Mutations in a minibinder against an Mrr domain protein from Halobacteria

The target is a restriction endonuclease type IV Mrr domain-containing protein from Halobacteria.

Target sequence: MATAARGRWPRHDSVFRLRPKPPHMRHPADRIAALPDAEFAAFVERLGDVWPEYGATASPVTPDGTVELSLARERPGEEPDRALVRVSRSETTVEAVDDFAVLAAERGLEFAVLATVDEVSSDAAARARAAPVELYDGVGLVALARDADVELPDADVDADSEPES

Starting binder sequence: MSLEELRRELDALGREVRALLREKRRERRRGEGRRRGRSRVRVSREQLRRIRRAARAYARAAETSDDPIAIRRLGVKVKTLLFLIYLVNQ

In silico complex, binder last:
Amino acid sequence: MATAARGRWPRHDSVFRLRPKPPHMRHPADRIAALPDAEFAAFVERLGDVWPEYGATASPVTPDGTVELSLARERPGEEPDRALVRVSRSETTVEAVDDFAVLAAERGLEFAVLATVDEVSSDAAARARAAPVELYDGVGLVALARDADVELPDADVDADSEPES
Amino acid sequence: MSLEELRRELDALGREVRALLREKRRERRRGEGRRRGRSRVRVSREQLRRIRRAARAYARAAETSDDPIAIRRLGVKVKTLLFLIYLVNQ
């Protein structure tokens, strides 16, 4: 009399659609790019946790969508160690890499990071390898954030399903 | 040369070459009419010898050290110094 036990568990429609197939999956970097300016600046400020030995101060968002972290670490009896991290929501050009490299070298920064939510061209990547700049594309930026347990913006499903939020 | 001695030498060389770059900028501002002439600011032969010695010391340390964080930070200093030399020579 215990018949059809396997057949008595009908599929839940909600279970088969537990993860709706969004028409356009949004990468975590795209969610960062879509943040309002104040939330983007707050995200970049939290990204300072990647370098916990440094005190970090975030700039306002520039007109071109960039936030800069100024990093400083005191050294007893010596000048402080300084570093810069720039996170951009716009394309990173070879010229942007060159300009940042010059600035980093002239200031004697301990390191300089240039990150973007976007992809980077092979030319920009090649230029950064020859310069004192660490260059991160959107995938690399997300990896940096995850390494330091920095919270990423809400999951794709929520962003896709609620355009007015 | 110890890693700390190498760090100090790279930092000292960095300060020296940055000072040259600042002097080159001042020269250009005063002497803009010297369009065809080359800058008189240059990295000295003695500085170049110290830089090459430091770069070789870094390369040896990178092969033998078990402190990859320290080696990475020294590597950034070497790369920065080479980039500064490039800027001074332009």

All structures and binding effects described here, however plausible, are computed predictions rather than measurements.

The first variant, with lysine in place of the binder's Arg7 and glutamate in place of Leu21, is expected to bind far more weakly than its parent, the starting design. Arg7, on the first helix, forms a salt bridge with target Glu78 near target Arg75, whereas lysine holds no lasting contact. Glu21 presses against target Glu106, which leucine only grazes. Repulsion between these two acids is a likely cost, and the parent is kept.

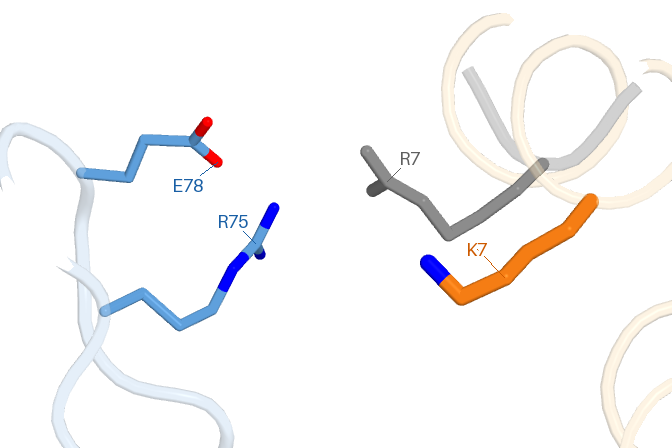
Lysine in place of Arg7 near target Arg75 and Glu78, with the old side chain gray, the new one orange and target residues blue. These views use one predicted model apiece and draw its polar contacts as dashes; some don't hold up in repeat predictions, and the text doesn't count them.

Isoleucine in place of Arg7 with asparagine in place of Leu87 yields a much looser predicted binder. Ile7 loses the bridge to target Glu78, and Asn87, on the third helix, all but gives up leucine's contact with target Val102. A polar amide is a poor partner for valine, though the two mutations cannot be judged separately. Neither is retained.

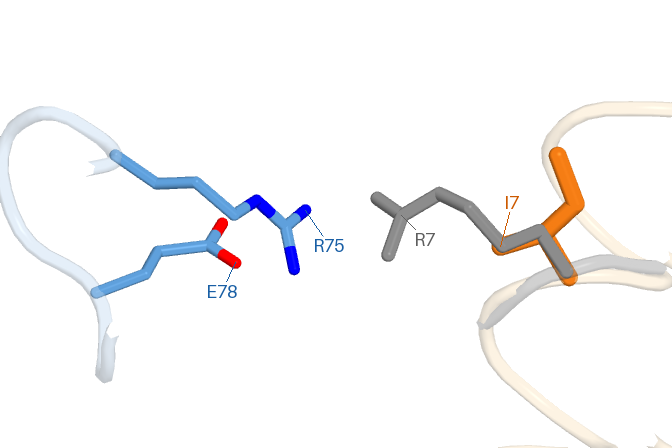
Isoleucine in place of Arg7, with target Arg75 and Glu78.

With arginine in place of Glu46 and valine in place of Leu81, predicted binding improves. Neither position, on the binder's second and third helices respectively, holds a steady contact with the target before or after, so the contacts do not explain the gain. The binder's Arg7 even loses its bridge to target Glu78, suggesting that this bridge is dispensable. The variant becomes the parent.

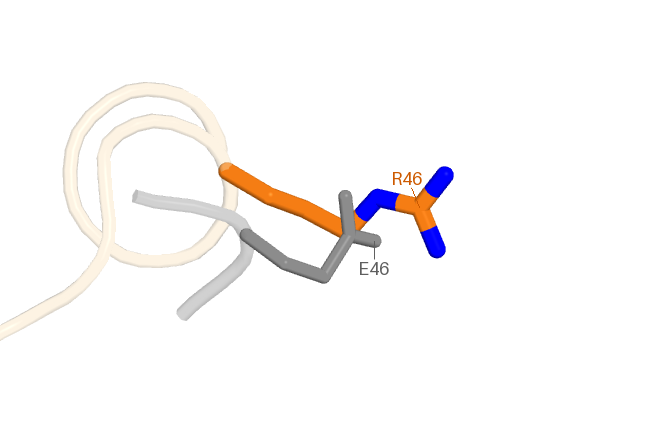
Arginine in place of Glu46, with no target residue close enough to be drawn.

The variant with leucine in place of Val17 and valine in place of Phe83 is predicted to bind more strongly than the parent. Position 17 stays clear of the target. Phe83 spreads over target Ala101, Val102, Ala105, Ala131 and Pro132, while valine keeps only Ala105 and Pro132. The binder's Val76 now reaches target Pro132, however, and its Lys79 reaches target Ala130. A smaller side chain may let the third helix settle closer, although Leu17 could also contribute. Both mutations are carried forward.

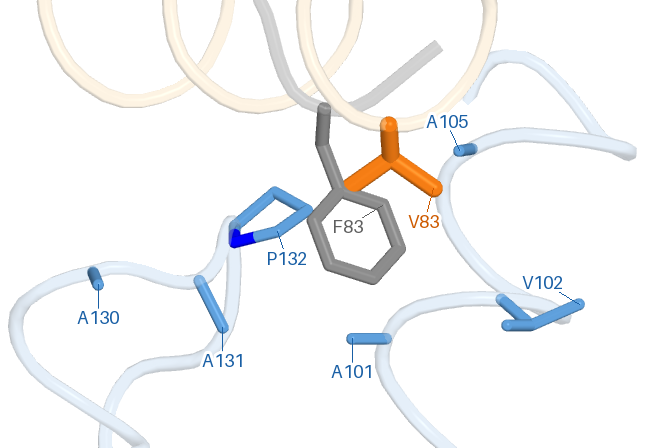
Valine in place of Phe83, with target Ala101, Val102, Ala105, Ala130, Ala131 and Pro132.

Placing histidine at Lys77 and valine at Lys79 in the binder greatly weakens predicted binding. In the parent, Lys77 forms a salt bridge with target Glu110, while Lys79 donates a hydrogen bond to the backbone of target Arg129 and lies along Ala130 to Pro132. The variant cannot be placed reliably on the target, so its contacts are unknown. Shorter, largely uncharged side chains probably cannot stand in for these lysines, and the parent stays.

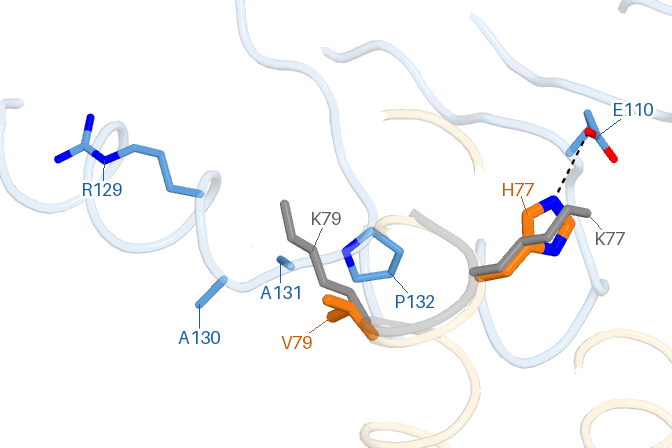
Valine in place of Lys79 and histidine in place of Lys77, with target Glu110, Arg129, Ala130, Ala131 and Pro132.

A variant with leucine in place of Arg18 and methionine in place of Val76 is expected to bind far more weakly than the parent. Arg18 hydrogen-bonds to the backbone of target Ala105 and rests against Glu106. Leucine touches both but cannot make the bond, while Met76 keeps valine's contact with target Pro132. The binder shifts, gaining contacts elsewhere but losing the bridge from its Arg25 to target Glu106. Arg18 may therefore help hold the first helix in position. The variant is set aside.

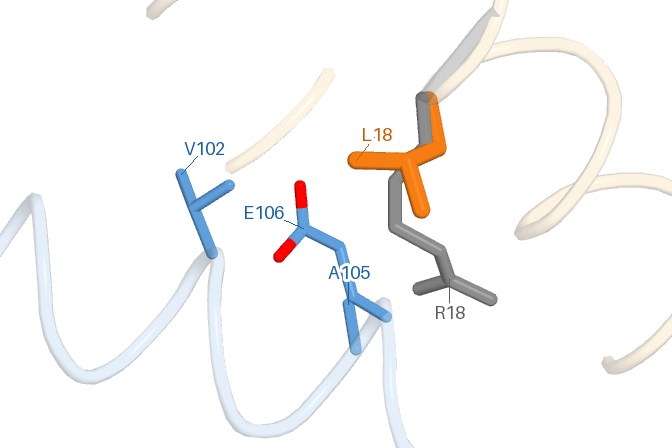
Leucine in place of Arg18, with target Val102, Ala105 and Glu106 and the old binder laid onto the new pose.

Alanine in place of Arg18 with glutamate in place of Leu84 gives a much looser predicted binder, for which no dependable binding position emerges. Both original residues meet target Ala105, the arginine by a backbone hydrogen bond and the leucine by nonpolar contact. Alanine cannot supply that bond, and glutamate brings charge to a hydrophobic contact, so either could be responsible. The parent is unchanged.

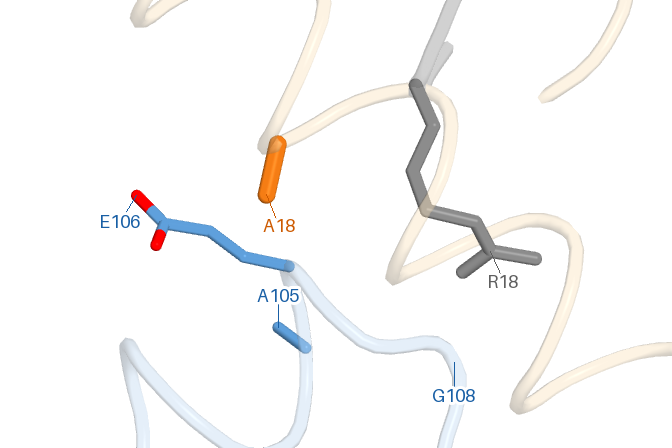
Alanine in place of Arg18, with target Ala105, Glu106 and Gly108 and the variant laid onto the earlier design's pose.

For asparagine in place of Asp11 and phenylalanine in place of Val76, modelled binding improves. Asn11 removes a negative charge from beside target Glu110. Where valine touches only target Pro132, the Phe76 ring also covers Glu110, Phe111 and Ala112, where a target loop runs into a strand. The binder's Arg7 and Arg72 regain bridges to target Glu78 and Glu134, respectively. Less repulsion and broader burial may both help, and this variant is the new parent.

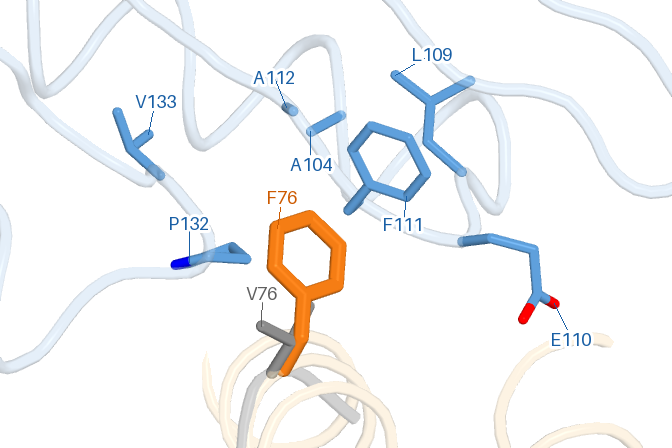
Phenylalanine in place of Val76, with target Ala104, Leu109, Glu110, Phe111, Ala112, Pro132 and Val133.

When tyrosine takes the place of both Arg18 and Arg73 in the binder, the variant is predicted to bind far less strongly than the parent. Tyr73 keeps the contact with target Phe111 and ends a like-charge approach to the target's own Arg73. Tyr18 still meets target Glu106 but lacks the hydrogen bond to Ala105, which seems the likelier cost. Both arginines are kept.

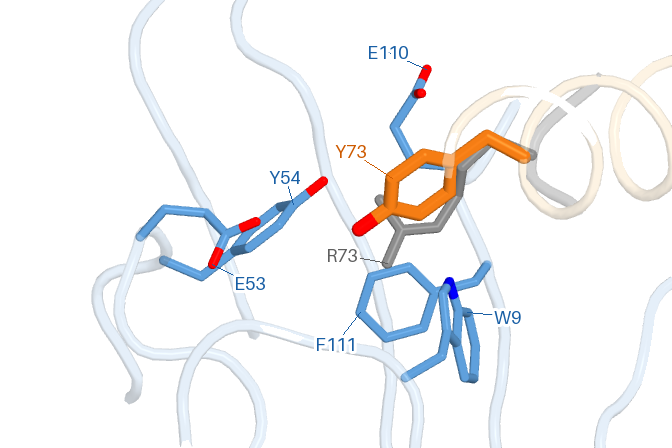
Tyrosine in place of the binder's Arg73, with target Trp9, Glu53, Tyr54, Glu110 and Phe111 and the old binder laid onto the new pose.

Introducing leucine in place of Val43 and glutamine in place of Val83 leaves predicted binding about as it is. Position 43 lies in a binder loop with no steady target contact. Gln83 preserves valine's contacts with target Ala105 and Pro132 and adds a hydrogen bond to target Arg127. The site appears to tolerate a polar tip if those contacts survive, but there is no clear gain and the parent stands.

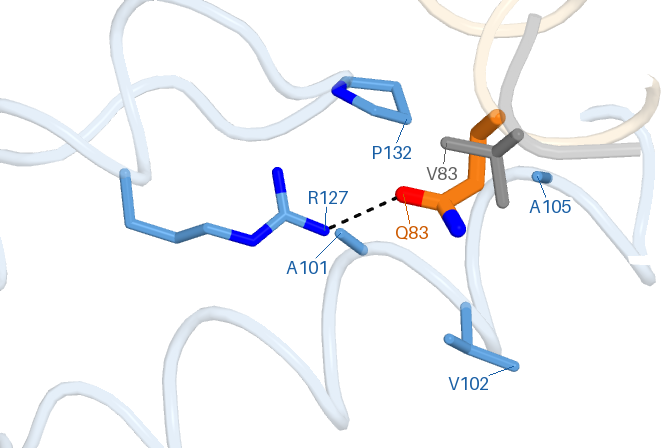
Glutamine in place of Val83, with target Ala101, Val102, Ala105, Arg127 and Pro132.

The variant with serine in place of Arg18 and tyrosine in place of Leu84 is predicted to show far weaker binding than the parent. Ser18 loses hold of the target altogether. Tyr84 keeps leucine's contact with target Ala105 and takes over the hydrogen bond to its backbone. That bond alone apparently does not replace arginine's charge and reach toward target Glu106, unless the larger ring carries a cost of its own. Neither mutation is kept.

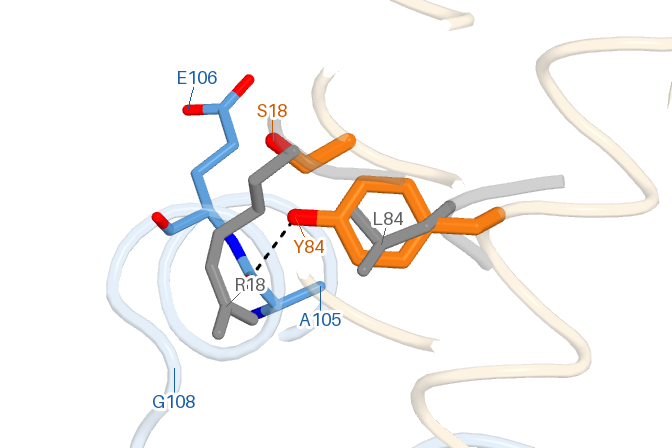
Tyrosine in place of Leu84 and serine in place of Arg18, with target Ala105, Glu106 and Gly108.

Isoleucine in place of Arg25 with arginine in place of Phe76 produces a much looser binder in the prediction. Ile25 forfeits the salt bridge to target Glu106. Arg76 still touches target Phe111 and bonds to the Glu110 backbone, but leaves Ala112 and Pro132 uncovered. Its new bridge to target Glu134 comes as the binder's Arg72 loses that same partner. The polar gains probably fail to repay these losses, and the parent is retained.

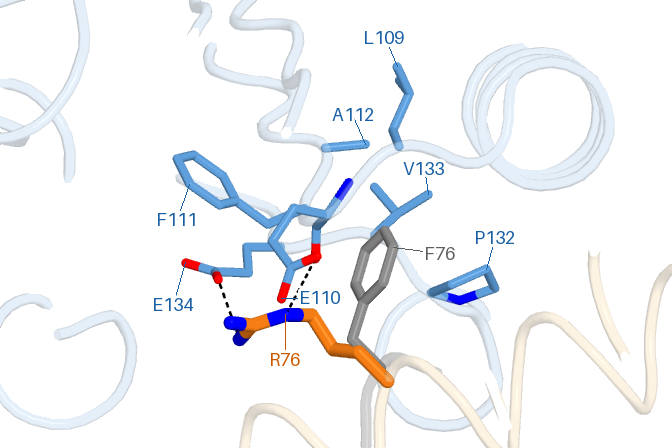
Arginine in place of Phe76, with target Leu109, Glu110, Phe111, Ala112, Pro132, Val133 and Glu134.

With asparagine in place of the binder's Arg73 and valine in place of Leu87, predicted binding suffers. Asn73 no longer reaches target Phe111, while Val87 sits against target Val102, which leucine only brushes in this parent. The lost cover over Phe111 may outweigh both that gain and the relief of repulsion from target Arg73. The variant is dropped.

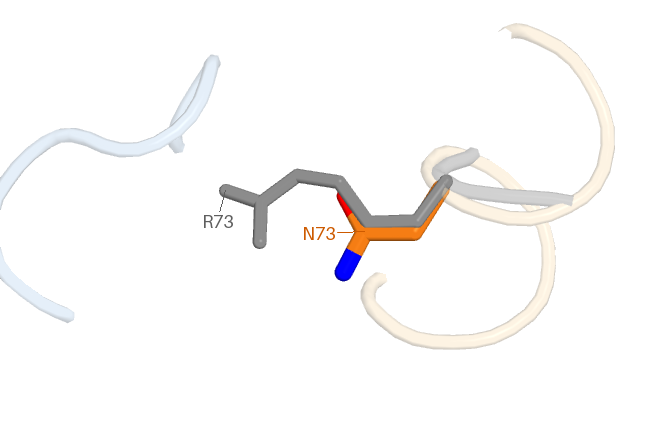
Asparagine in place of the binder's Arg73, with the old binder laid onto the new pose and no target residue close enough to be drawn.

The variant carrying glutamate in place of Arg7 and isoleucine in place of Thr80 is computed to bind about as strongly as the parent. Glu7 gives up the contacts with target Arg75 and Glu78 and lies near the like charge of target Glu110. Ile80 extends threonine's contact with target Ala105 to Ala104 and Pro132. A gain at position 80 may offset a loss at position 7, or both may matter little. The parent is kept.

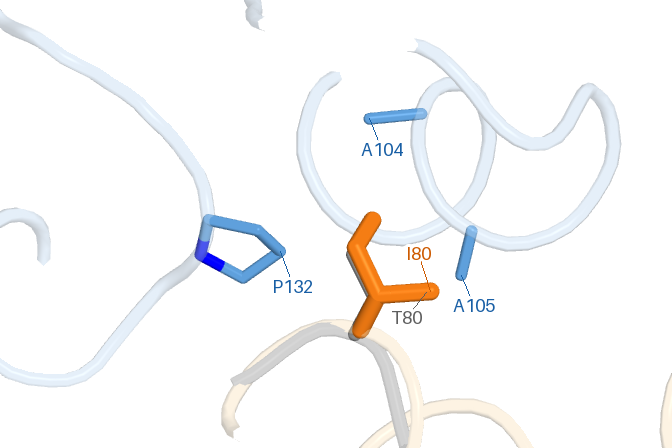
Isoleucine in place of Thr80, with target Ala104, Ala105 and Pro132.

Substituting glutamate for Arg18 and tyrosine for Phe76 sharply weakens predicted binding. Glu18 loses the bond to target Ala105 and scarcely reaches Glu106, whose charge it now shares. Tyr76 keeps target Phe111 and Pro132 and hydrogen-bonds to Glu134, but leaves Glu110 and Ala112. Since every replacement of Arg18 accompanies a large predicted loss, the tyrosine need not be at fault. The variant is not carried forward.

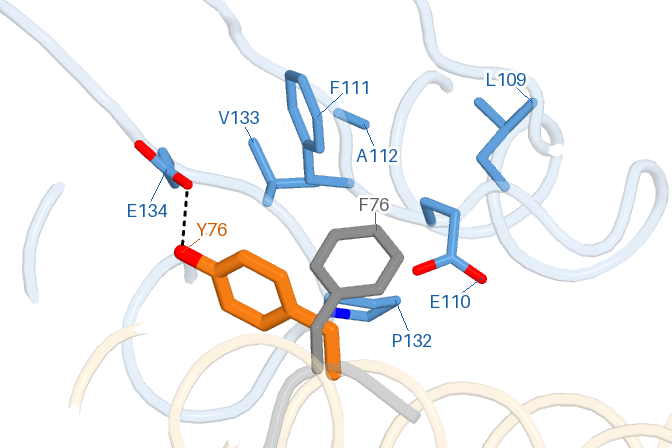
Tyrosine in place of Phe76, with target Leu109, Glu110, Phe111, Ala112, Pro132, Val133 and Glu134.

A variant with glutamate in place of Lys79 and serine in place of Val83 is expected to bind far more weakly than the parent. Glu79 still lies along target Ala130 to Pro132 but cannot donate a hydrogen bond to the Arg129 backbone. That residue lies at the end of a target helix, where exposed carbonyls generally favor positive charge. Ser83 has little contact left with target Ala105 and Pro132. Both changes plausibly contribute to the predicted loss, and the parent stays.

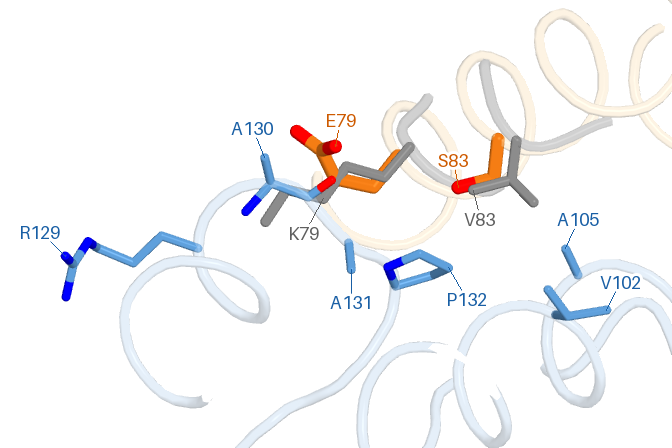
Glutamate in place of Lys79 and serine in place of Val83, with target Val102, Ala105, Arg129, Ala130, Ala131 and Pro132.

Glutamate in place of both Arg22 and Ala59 yields a binder predicted to be roughly equivalent to the parent. Neither position, on the binder's first and second helices, engages the target before or after. Added negative charge appears to be tolerated away from the interface, and the parent is retained.

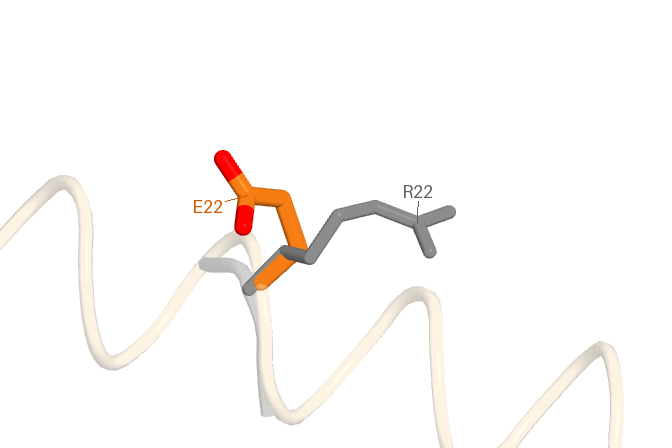
Glutamate in place of Arg22, with no target residue close enough to be drawn.

The best design overall therefore carries Asn11, Leu17, Arg46, Phe76, Val81 and Val83. It is predicted to bind far better than the starting design, through a confidently modelled interface.

Final binder sequence: MSLEELRRELNALGRELRALLREKRRERRRGEGRRRGRSRVRVSRRQLRRIRRAARAYARAAETSDDPIAIRRLGFKVKTVLVLIYLVNQ

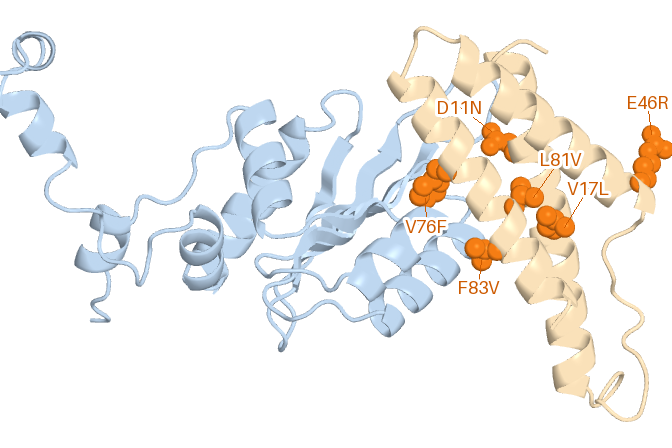
The whole final complex, with the target pale blue, the binder pale orange and the side chains that differ from the start as orange spheres.

The predictions favor a binder whose third helix covers the target's nonpolar surface around Ala105, Phe111 and Pro132. On the binder, this means phenylalanine at position 76, a moderate side chain such as valine or glutamine at 83, leucine at 84, and threonine or isoleucine at 80. Positive side chains surround this patch. Binder Arg18 and Lys79 bond to the target backbone at Ala105 and Arg129, binder Arg25, Lys77 and Arg72 pair with target Glu106, Glu110 and Glu134, respectively, and binder Arg73 rests on target Phe111. The case for Arg18 is the most consistent, while Arg7 appears more replaceable.

The predictions disfavor acidic residues facing target Glu106 or Glu110, loss of the basic side chains at binder positions 18 and 79, and trading nonpolar cover for charged or very small polar groups at 76, 83 and 84. Because every variant carries two mutations, these preferences are inferred from patterns and are not isolated effects.